Q: The target is the ribonuclease P protein component from a Cloacimonadota bacterium: MEEKSLQEEERRGGRNLLSLRKVNKIRKNSDFKEIFRSGKRKTGKNLTIIFIEKKGFKFGITFKKGVKSAVKRNRTKRRLTEIIRMRKELMKKDIHIVTHLSKTAIDLSFDELSGEFNHLLKDANIIE

The starting design is an 87-residue minibinder: QNEENLTPEQKTGKILLDFMDTQMLDLVDDGKLPKKRGEDFMKKPENIYNDVFSNSDDPSEAYQEVVDRQFDELSKLKKEAGVDDDQ

Co-folded model of the target and the binder:
């Protein structure tokens, strides 16, 4: 456990990029409506991404109705936020992106979640 | 009526409601709002949707009305919780 925490801290190189918080979160109702109304969708087994080309980088994480465990939601949200952070530097364009997670997404391993998210980004031509 | 038969606009509305529920759950999990208040918030769209859908010829318009009302409620609860709302 301690060694994993140290490795995670070492992987936090670019801590300024790891501050995906207030400025990088989608918060305005109008911005959210725009992305869902005009955005492109790519649907995987456990995730759907909805995204629009727009200046800057913003993200949102949503859970499908029925995901009741706060512990599992928070863990999945933290894992996905880290995955998004790692992929942000590979993105070919400015985007605003929302990820909609199914009930089964909370049971994925980190590698499974990362793999599916990465696959969707590639399918959407967001990364190489 | 089966959710699988929703129009694109209705699917969009449902995802927007899920987004608002996610934000509400974050406030409750952070201890900024009581659990019961969050539960009441999340149940409200179901009641409104049933009423508006029963009286509307356009289900997509009904979803939009529910979404708009819920965004207003969420904004009020965020102010109550002392959370900055990006203007």
């Amino acid at each position: 456990m301690e060694e994993k925490s140290l490795q995670e801290e070492e992987r936090r190189g670019g801590r300024n990029l790891l501050s995906l918080r207030k400025v990088n979160k989608i918060r305005k109702n109008s911005d959210f409506k725009e992305i869902f109304r005009s955005g492109k969708r790519k649907t995987g087994k456990n995730l759907t991404i909805i995204f629009i080309e727009k200046k800057g980088f913003k993200f949102g994480i949503t859970f499908k109705k029925g995901v009741k465990s706060a512990v599992k939601r928070n863990r999945t949200k933290r894992r996905l936020t880290e995955i998004i952070r790692m992929r942000k530097e590979l993105m070919k364009k400015d985007i605003h992106i929302v990820t909609h997670l199914s009930k089964t997404a909370i049971d994925l391993s980190f590698d499974e979640l990362s793999g599916e998210f990465n696959h969707l980004l590639k399918d959407a031509n967001i990364i190489e | 009526q089966n959710e699988e038969n929703l129009t694109p606009e209705q699917k969009t509305g449902k995802i927007l409601l899920d987004f608002m529920d996610t934000q509400m759950l974050d406030l409750v999990d952070d201890g900024k709002l009581p659990k019961k208040r969050g539960e009441d918030f999340m149940k409200k769209p179901e009641n409104i949707y049933n009423d508006v859908f029963s009286n509307s010829d356009d289900p997509s318009e009904a979803y939009q009305e529910v979404v708009d009302r819920q965004f207003d409620e969420l904004s009020k609860l965020k102010k109550e919780a002392g959370v900055d709302d990006d203007q």

What is the site like?

A: It is rich in basic residues. The target's helices supply N29, F32, K33, F36, R37, R73 and K77; its strands R41, T48, I50, T62, F63 and H100; and its loops R27, K28, K64 and K65. All structures and outcomes here are computed predictions, not measurements. Each mutant is compared with the incumbent, the best design so far. Mutated residues are the binder's, and their partners are the target's.

Q: In helix 1, I15 rests on F36 and H100, while D18 lies against K64 and hydrogen-bonds to H100 and the K65 backbone. In the tail, D86 touches K28 and pairs with R27. Do I15→L, D18→V and D86→S improve predicted binding?

A: No, they make it worse, and no reliable pose emerges. Valine cannot make aspartate's side-chain hydrogen bonds, a plausible cause, though three mutations share the blame.

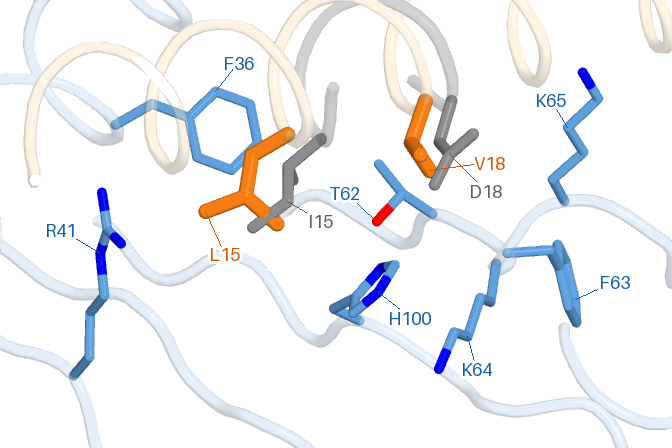
D18→V and I15→L near target F36, K64, K65 and H100, with old side chains gray, new ones orange and target residues blue. In every panel, a dashed line is a polar contact in that particular model; the discussion ignores those that don't recur across predictions.

Q: F71, in helix 3, lies against N29 and K33. Is I15→V with F71→Y and D86→Y predicted to bind more strongly, more weakly or the same?

A: About the same. V15 meets I50 and H100, Y71 hydrogen-bonds to the R27 and N29 backbones, and Y86 touches R27 without a salt bridge. Gains and losses may cancel.

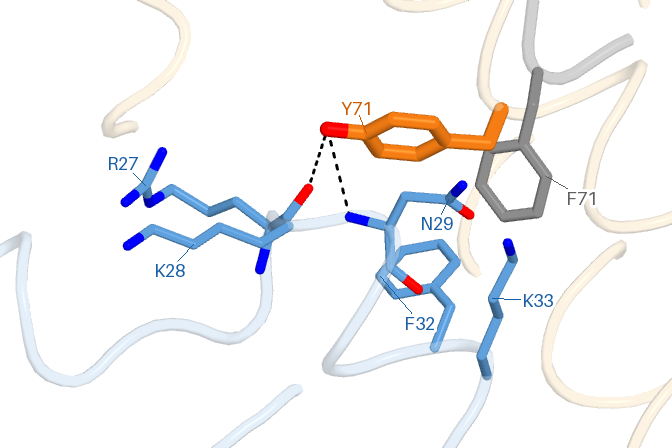
F71→Y beside target R27, K28, N29 and F32.

Q: T12, in helix 1, touches F36 and hydrogen-bonds to R41. If we make T12→R and replace the hydrogen-bonding D18 through D18→F, do we lose predicted affinity?

A: Yes, it falls sharply, with no dependable placement. Arginine near R41 and a bulky ring replacing aspartate could each disturb this basic surface.

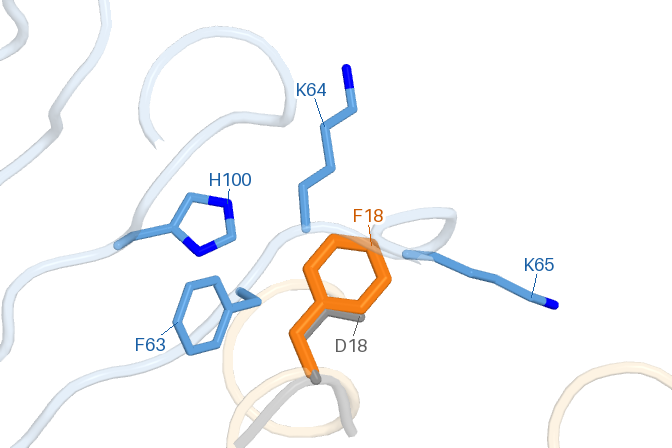
D18→F near target K64, K65 and H100.

Q: In helix 1, F19 sits against F32 and T62, and D26 pairs with K77. What happens to predicted affinity with F19→I and D26→K?

A: It falls, and the pose is uncertain. Losing the ring may weaken packing, while lysine may repel K77.

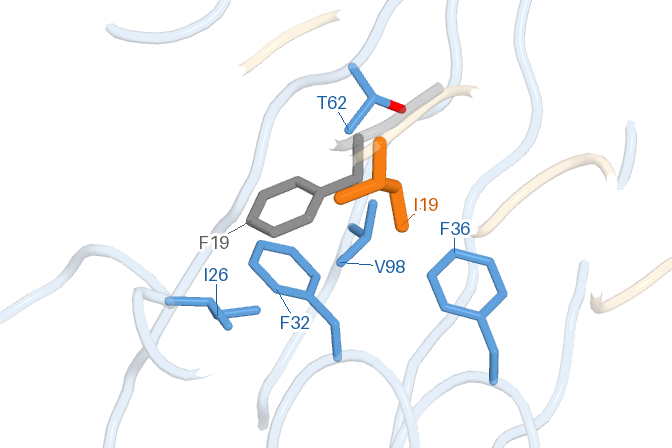
F19→I near target F32, F36 and T62.

Q: L16, in helix 1, touches F32 and F36. Does L16→F, with F71→I near N29 and D86→E near R27, improve modelled binding?

A: No, it's roughly neutral. F16 adds K33, I71 retains N29 and K33, and E86 touches only K28. These patches seem to accept different hydrophobic shapes.

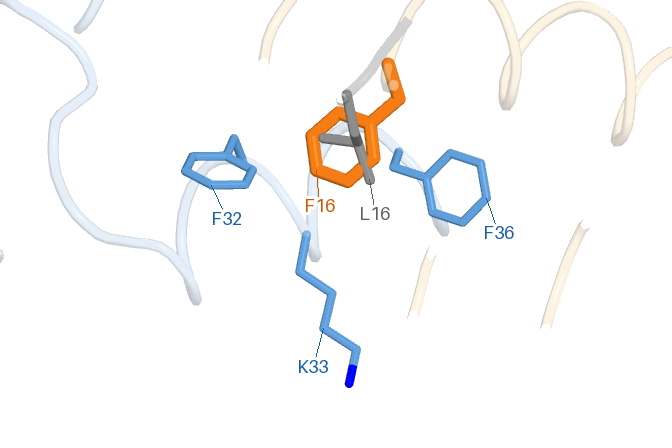
L16→F beside target F32, K33 and F36.

Q: P8, in helix 1, grazes R41, and the tail's D84 touches target K22. Where does the prediction put P8→Y, F71→L and D84→E: stronger, weaker or unchanged?

A: Essentially unchanged. Y8 hydrogen-bonds to the G39 and R41 backbones, L71 adds F32, and E84 pairs with K22. Binder T12 and D86 lose their bonds to R41 and R27, perhaps offsetting that.

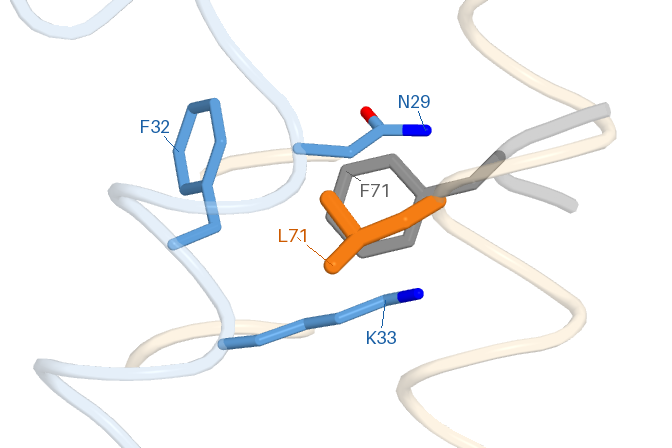
F71→L beside target N29, F32 and K33.

Q: If we make D26→A at the K77 salt bridge, plus F71→Y beside N29 and K33, do we lose predicted affinity?

A: No, it is kept. A26 has no lasting partner, while Y71 hydrogen-bonds to N29 and touches F32. The bridge is either dispensable or compensated for.

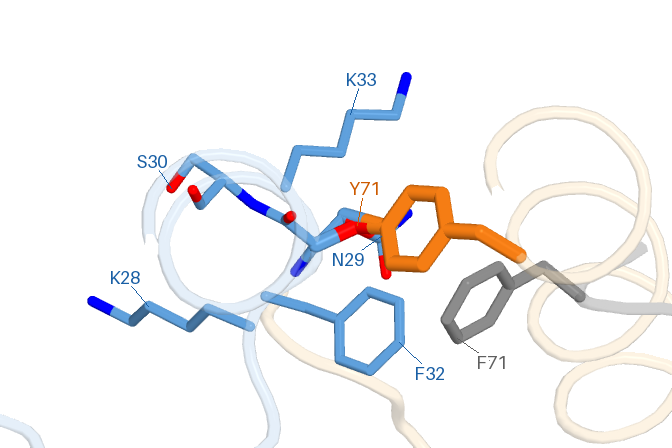
F71→Y near target N29, F32 and K33.

Q: What happens to computed affinity with F19→Y, against F32 and T62, and D26→G, opposite K77?

A: It holds steady. Y19 keeps both partners, so a similar ring apparently serves. G26 loses K77, again suggesting that bridge matters little.

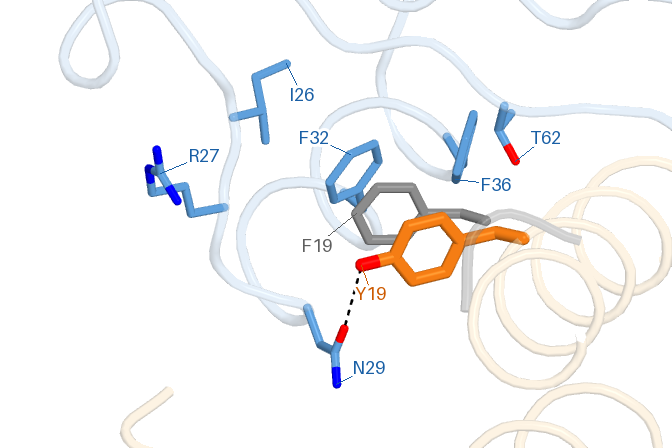
F19→Y near target F32, F36 and T62.

Q: Binder T22, in helix 1, touches T62 and F63 and hydrogen-bonds to the F63 backbone. S60, in helix 3, has no regular partner, and D84 touches target K22. Do T22→N, S60→A and D84→S improve predicted binding?

A: Yes, and all three carry forward in the new incumbent. N22 keeps threonine's contacts and adds a hydrogen bond to T62, while A60 and S84 make no stable contact. The longer amide may suit the strand's edge, but its contribution isn't isolated.

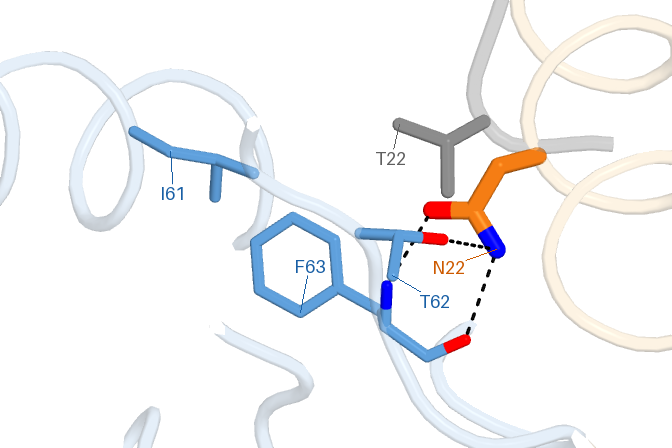
T22→N beside target T62 and F63.

Q: In this incumbent, E3, in the opening loop, pairs with K64; F19 touches N29, F32 and F36; and helix 1's L25 touches R73. Is E3→A with F19→R and L25→F a stronger, weaker or unchanged binder in the model?

A: Much weaker, with no trustworthy pose. Pushing a positive charge against two aromatic rings on an already basic target is the likeliest culprit.

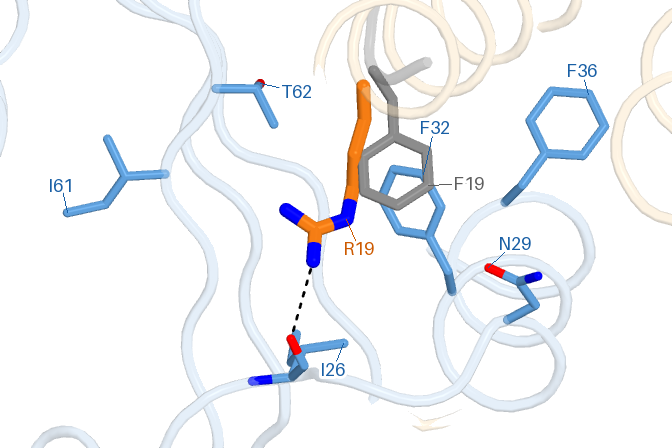
F19→R near target N29, F32 and F36.

Q: T12 now touches R37 as well as F36 and R41. If we make T12→S, with E3→M and F19→W at the positions just described, do we lose predicted affinity?

A: Yes, it falls. M3 loses K64, S12 keeps the R41 bond and adds one to the F36 backbone, and W19 meets F32, F36 and T62. Tryptophan may be too large, though the contacts don't settle it.

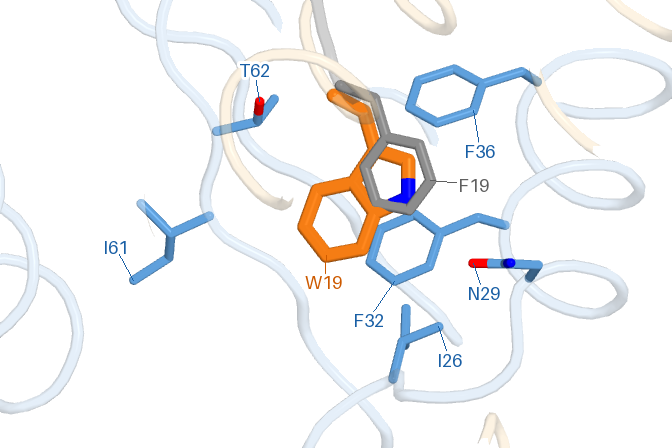
F19→W near target F32, F36 and T62.

Q: D18 still bonds to H100 and the K65 backbone, while binder V67, in helix 3, has no consistent partner. What happens to predicted affinity with D18→N and V67→L?

A: It drops steeply. N18 only brushes its neighbours, without those bonds, and L67 finds no partner. Asparagine has nearly aspartate's shape, so the missing charge beside K64 and K65 may matter.

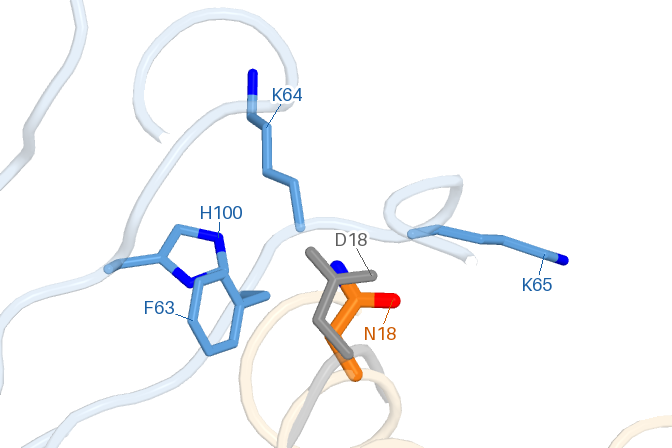
D18→N near target K64, K65 and H100.

Q: Neither E9 in helix 1 nor P45 in helix 2 holds a contact with the target. Do E9→P and P45→M improve predicted binding?

A: Yes, greatly, and both join the incumbent. Neither new residue engages the target. Elsewhere, binder D18 settles against H100, D21 meets K65 and Y63 hydrogen-bonds to the F36 backbone, while T12 leaves F36. Proline often suits a helix's first turn and methionine its body, so the effect may come through the fold; contacts alone don't explain it.

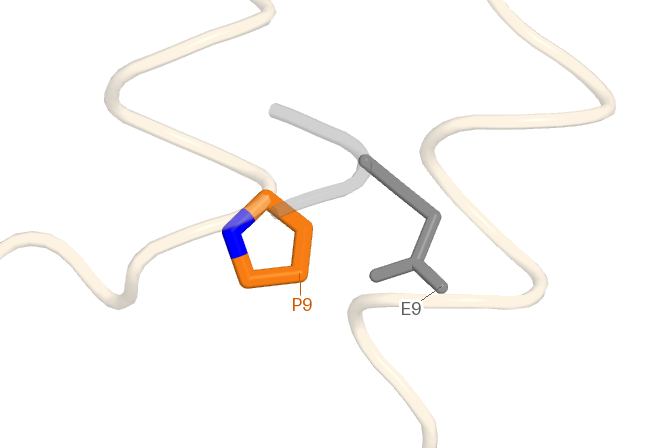
E9→P, with no target residue close enough to draw.

Q: L16 now touches just F36, and D18 keeps its bonds to K65 and H100. Is L16→K with D18→N predicted to be stronger, weaker or unchanged?

A: Weaker. K16 still touches F36, and this time N18 retains both hydrogen bonds. The cost may be electrostatic, since both mutations make the binder more positive.

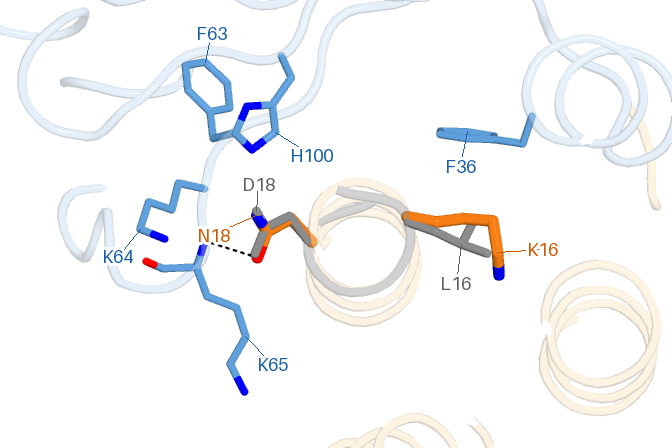
D18→N and L16→K near target F36, K64, K65 and H100.

Q: K11, in helix 1, skims R41, and the tail's D85 hydrogen-bonds to N29. If we make K11→E and D85→Y, do we lose modelled affinity?

A: No, it is kept. E11 forms a salt bridge with R41, while Y85 comes away from the target. The two may balance, or both may be minor.

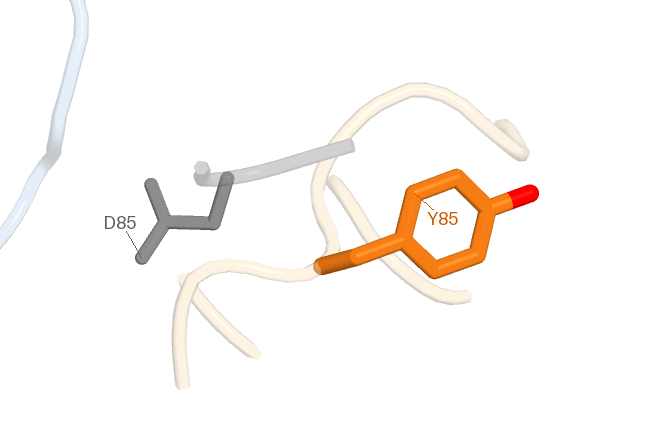
D85→Y, with the old binder laid onto the new pose and no target residue near enough to draw.

Q: Binder Q64, in helix 3, hydrogen-bonds to R37. What happens to predicted affinity with Q64→E, plus D85→T at the N29 contact?

A: It holds steady. E64 swaps the hydrogen bonds for a salt bridge with R37, and T85 only grazes K28 and N29. The tail's hold on N29 looks expendable.

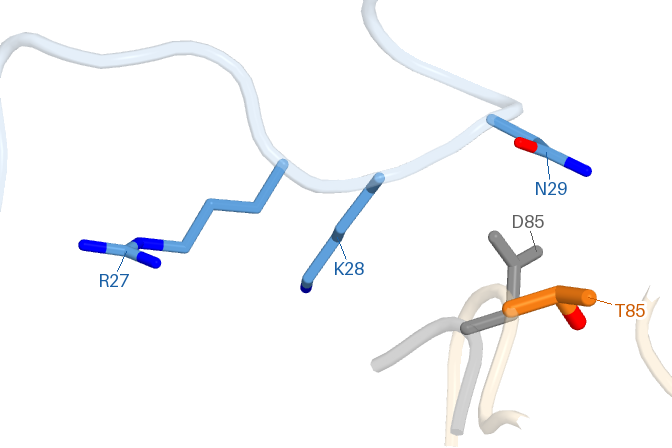
D85→T near target R27, K28 and N29.

Q: E3 now lacks a partner, and helix 3's L74 rests on N29. Do E3→Q and L74→M improve computed binding?

A: No, they're roughly neutral. Q3 stays free and M74 just brushes N29, suggesting both positions are peripheral.

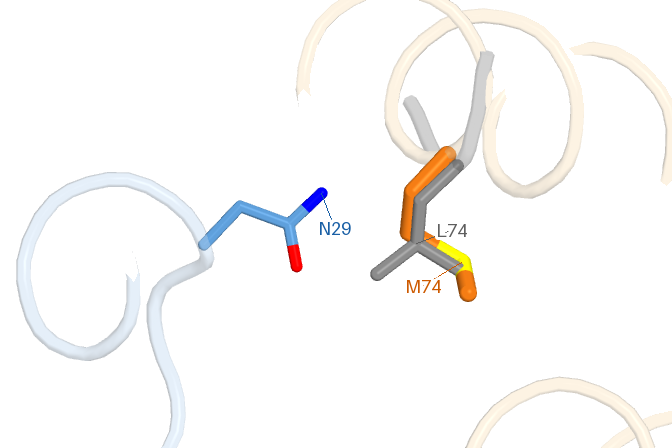
L74→M beside target N29.

Q: D68, in helix 3, forms salt bridges with K33 and R37, and the terminal Q87 skims R27 and K28. Are D68→Y and Q87→T predicted to strengthen binding, weaken it or change nothing?

A: They change little. Y68 has only a glancing contact with K33, and T87 has no steady partner. Those bridges may be too exposed to water to contribute much.

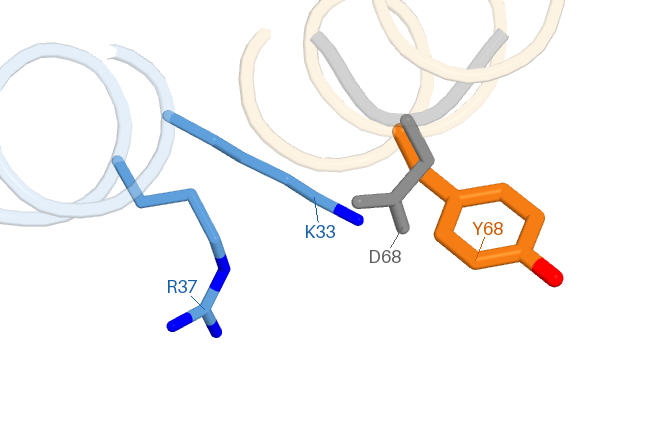
D68→Y near target K33 and R37.

Q: N22 hydrogen-bonds to T62 and F63. If we make N22→F, with D85→E at N29 and Q87→N near R27, do we lose predicted affinity?

A: No, it is kept. F22 lies against T62, F63, R73 and K77, so broader packing may replace the hydrogen bonds. E85 holds N29 through a backbone bond, and N87 is free.

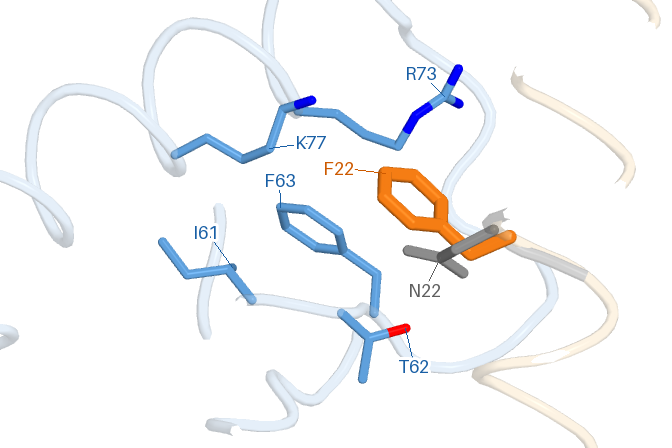
N22→F near target T62, F63, R73 and K77.

Q: Which design is best overall?

A: The incumbent carrying E9→P, T22→N, P45→M, S60→A and D84→S. It has a confident modelled interface and is predicted to bind far better than the start: QNEENLTPPQKTGKILLDFMDNQMLDLVDDGKLPKKRGEDFMKKMENIYNDVFSNSDDPAEAYQEVVDRQFDELSKLKKEAGVSDDQ

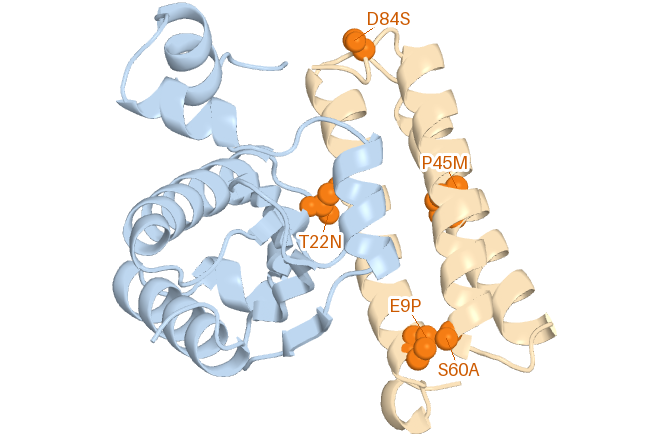
The final complex, with the target pale blue, the binder pale orange and side chains that differ from the start as orange spheres.

Q: What does this target want from a binder?

A: The predictions favor an interface built on helix 1. Keep aspartate at binder position 18, facing target K64, K65 and H100; every mutant replacing it does worse, although always alongside other mutations. Position 19 favors phenylalanine or tyrosine against target F32 and F36, with hydrophobic neighbours at 15 and 16 and a small hydroxyl side chain at 12 for target R41. Position 22 accepts either an amide bonding to the target's strand or a ring covering it.

In helix 3, position 71 tolerates several aromatic and aliphatic side chains. The salt bridges from binder D26 and D68, and the tail's contacts, appear negotiable. Positions away from the interface deserve attention, since the largest predicted gain comes with P9 and M45.

Avoid new positive charges on helix 1's binding face, which appear only in losing mutants, and be wary of isoleucine or tryptophan at 19.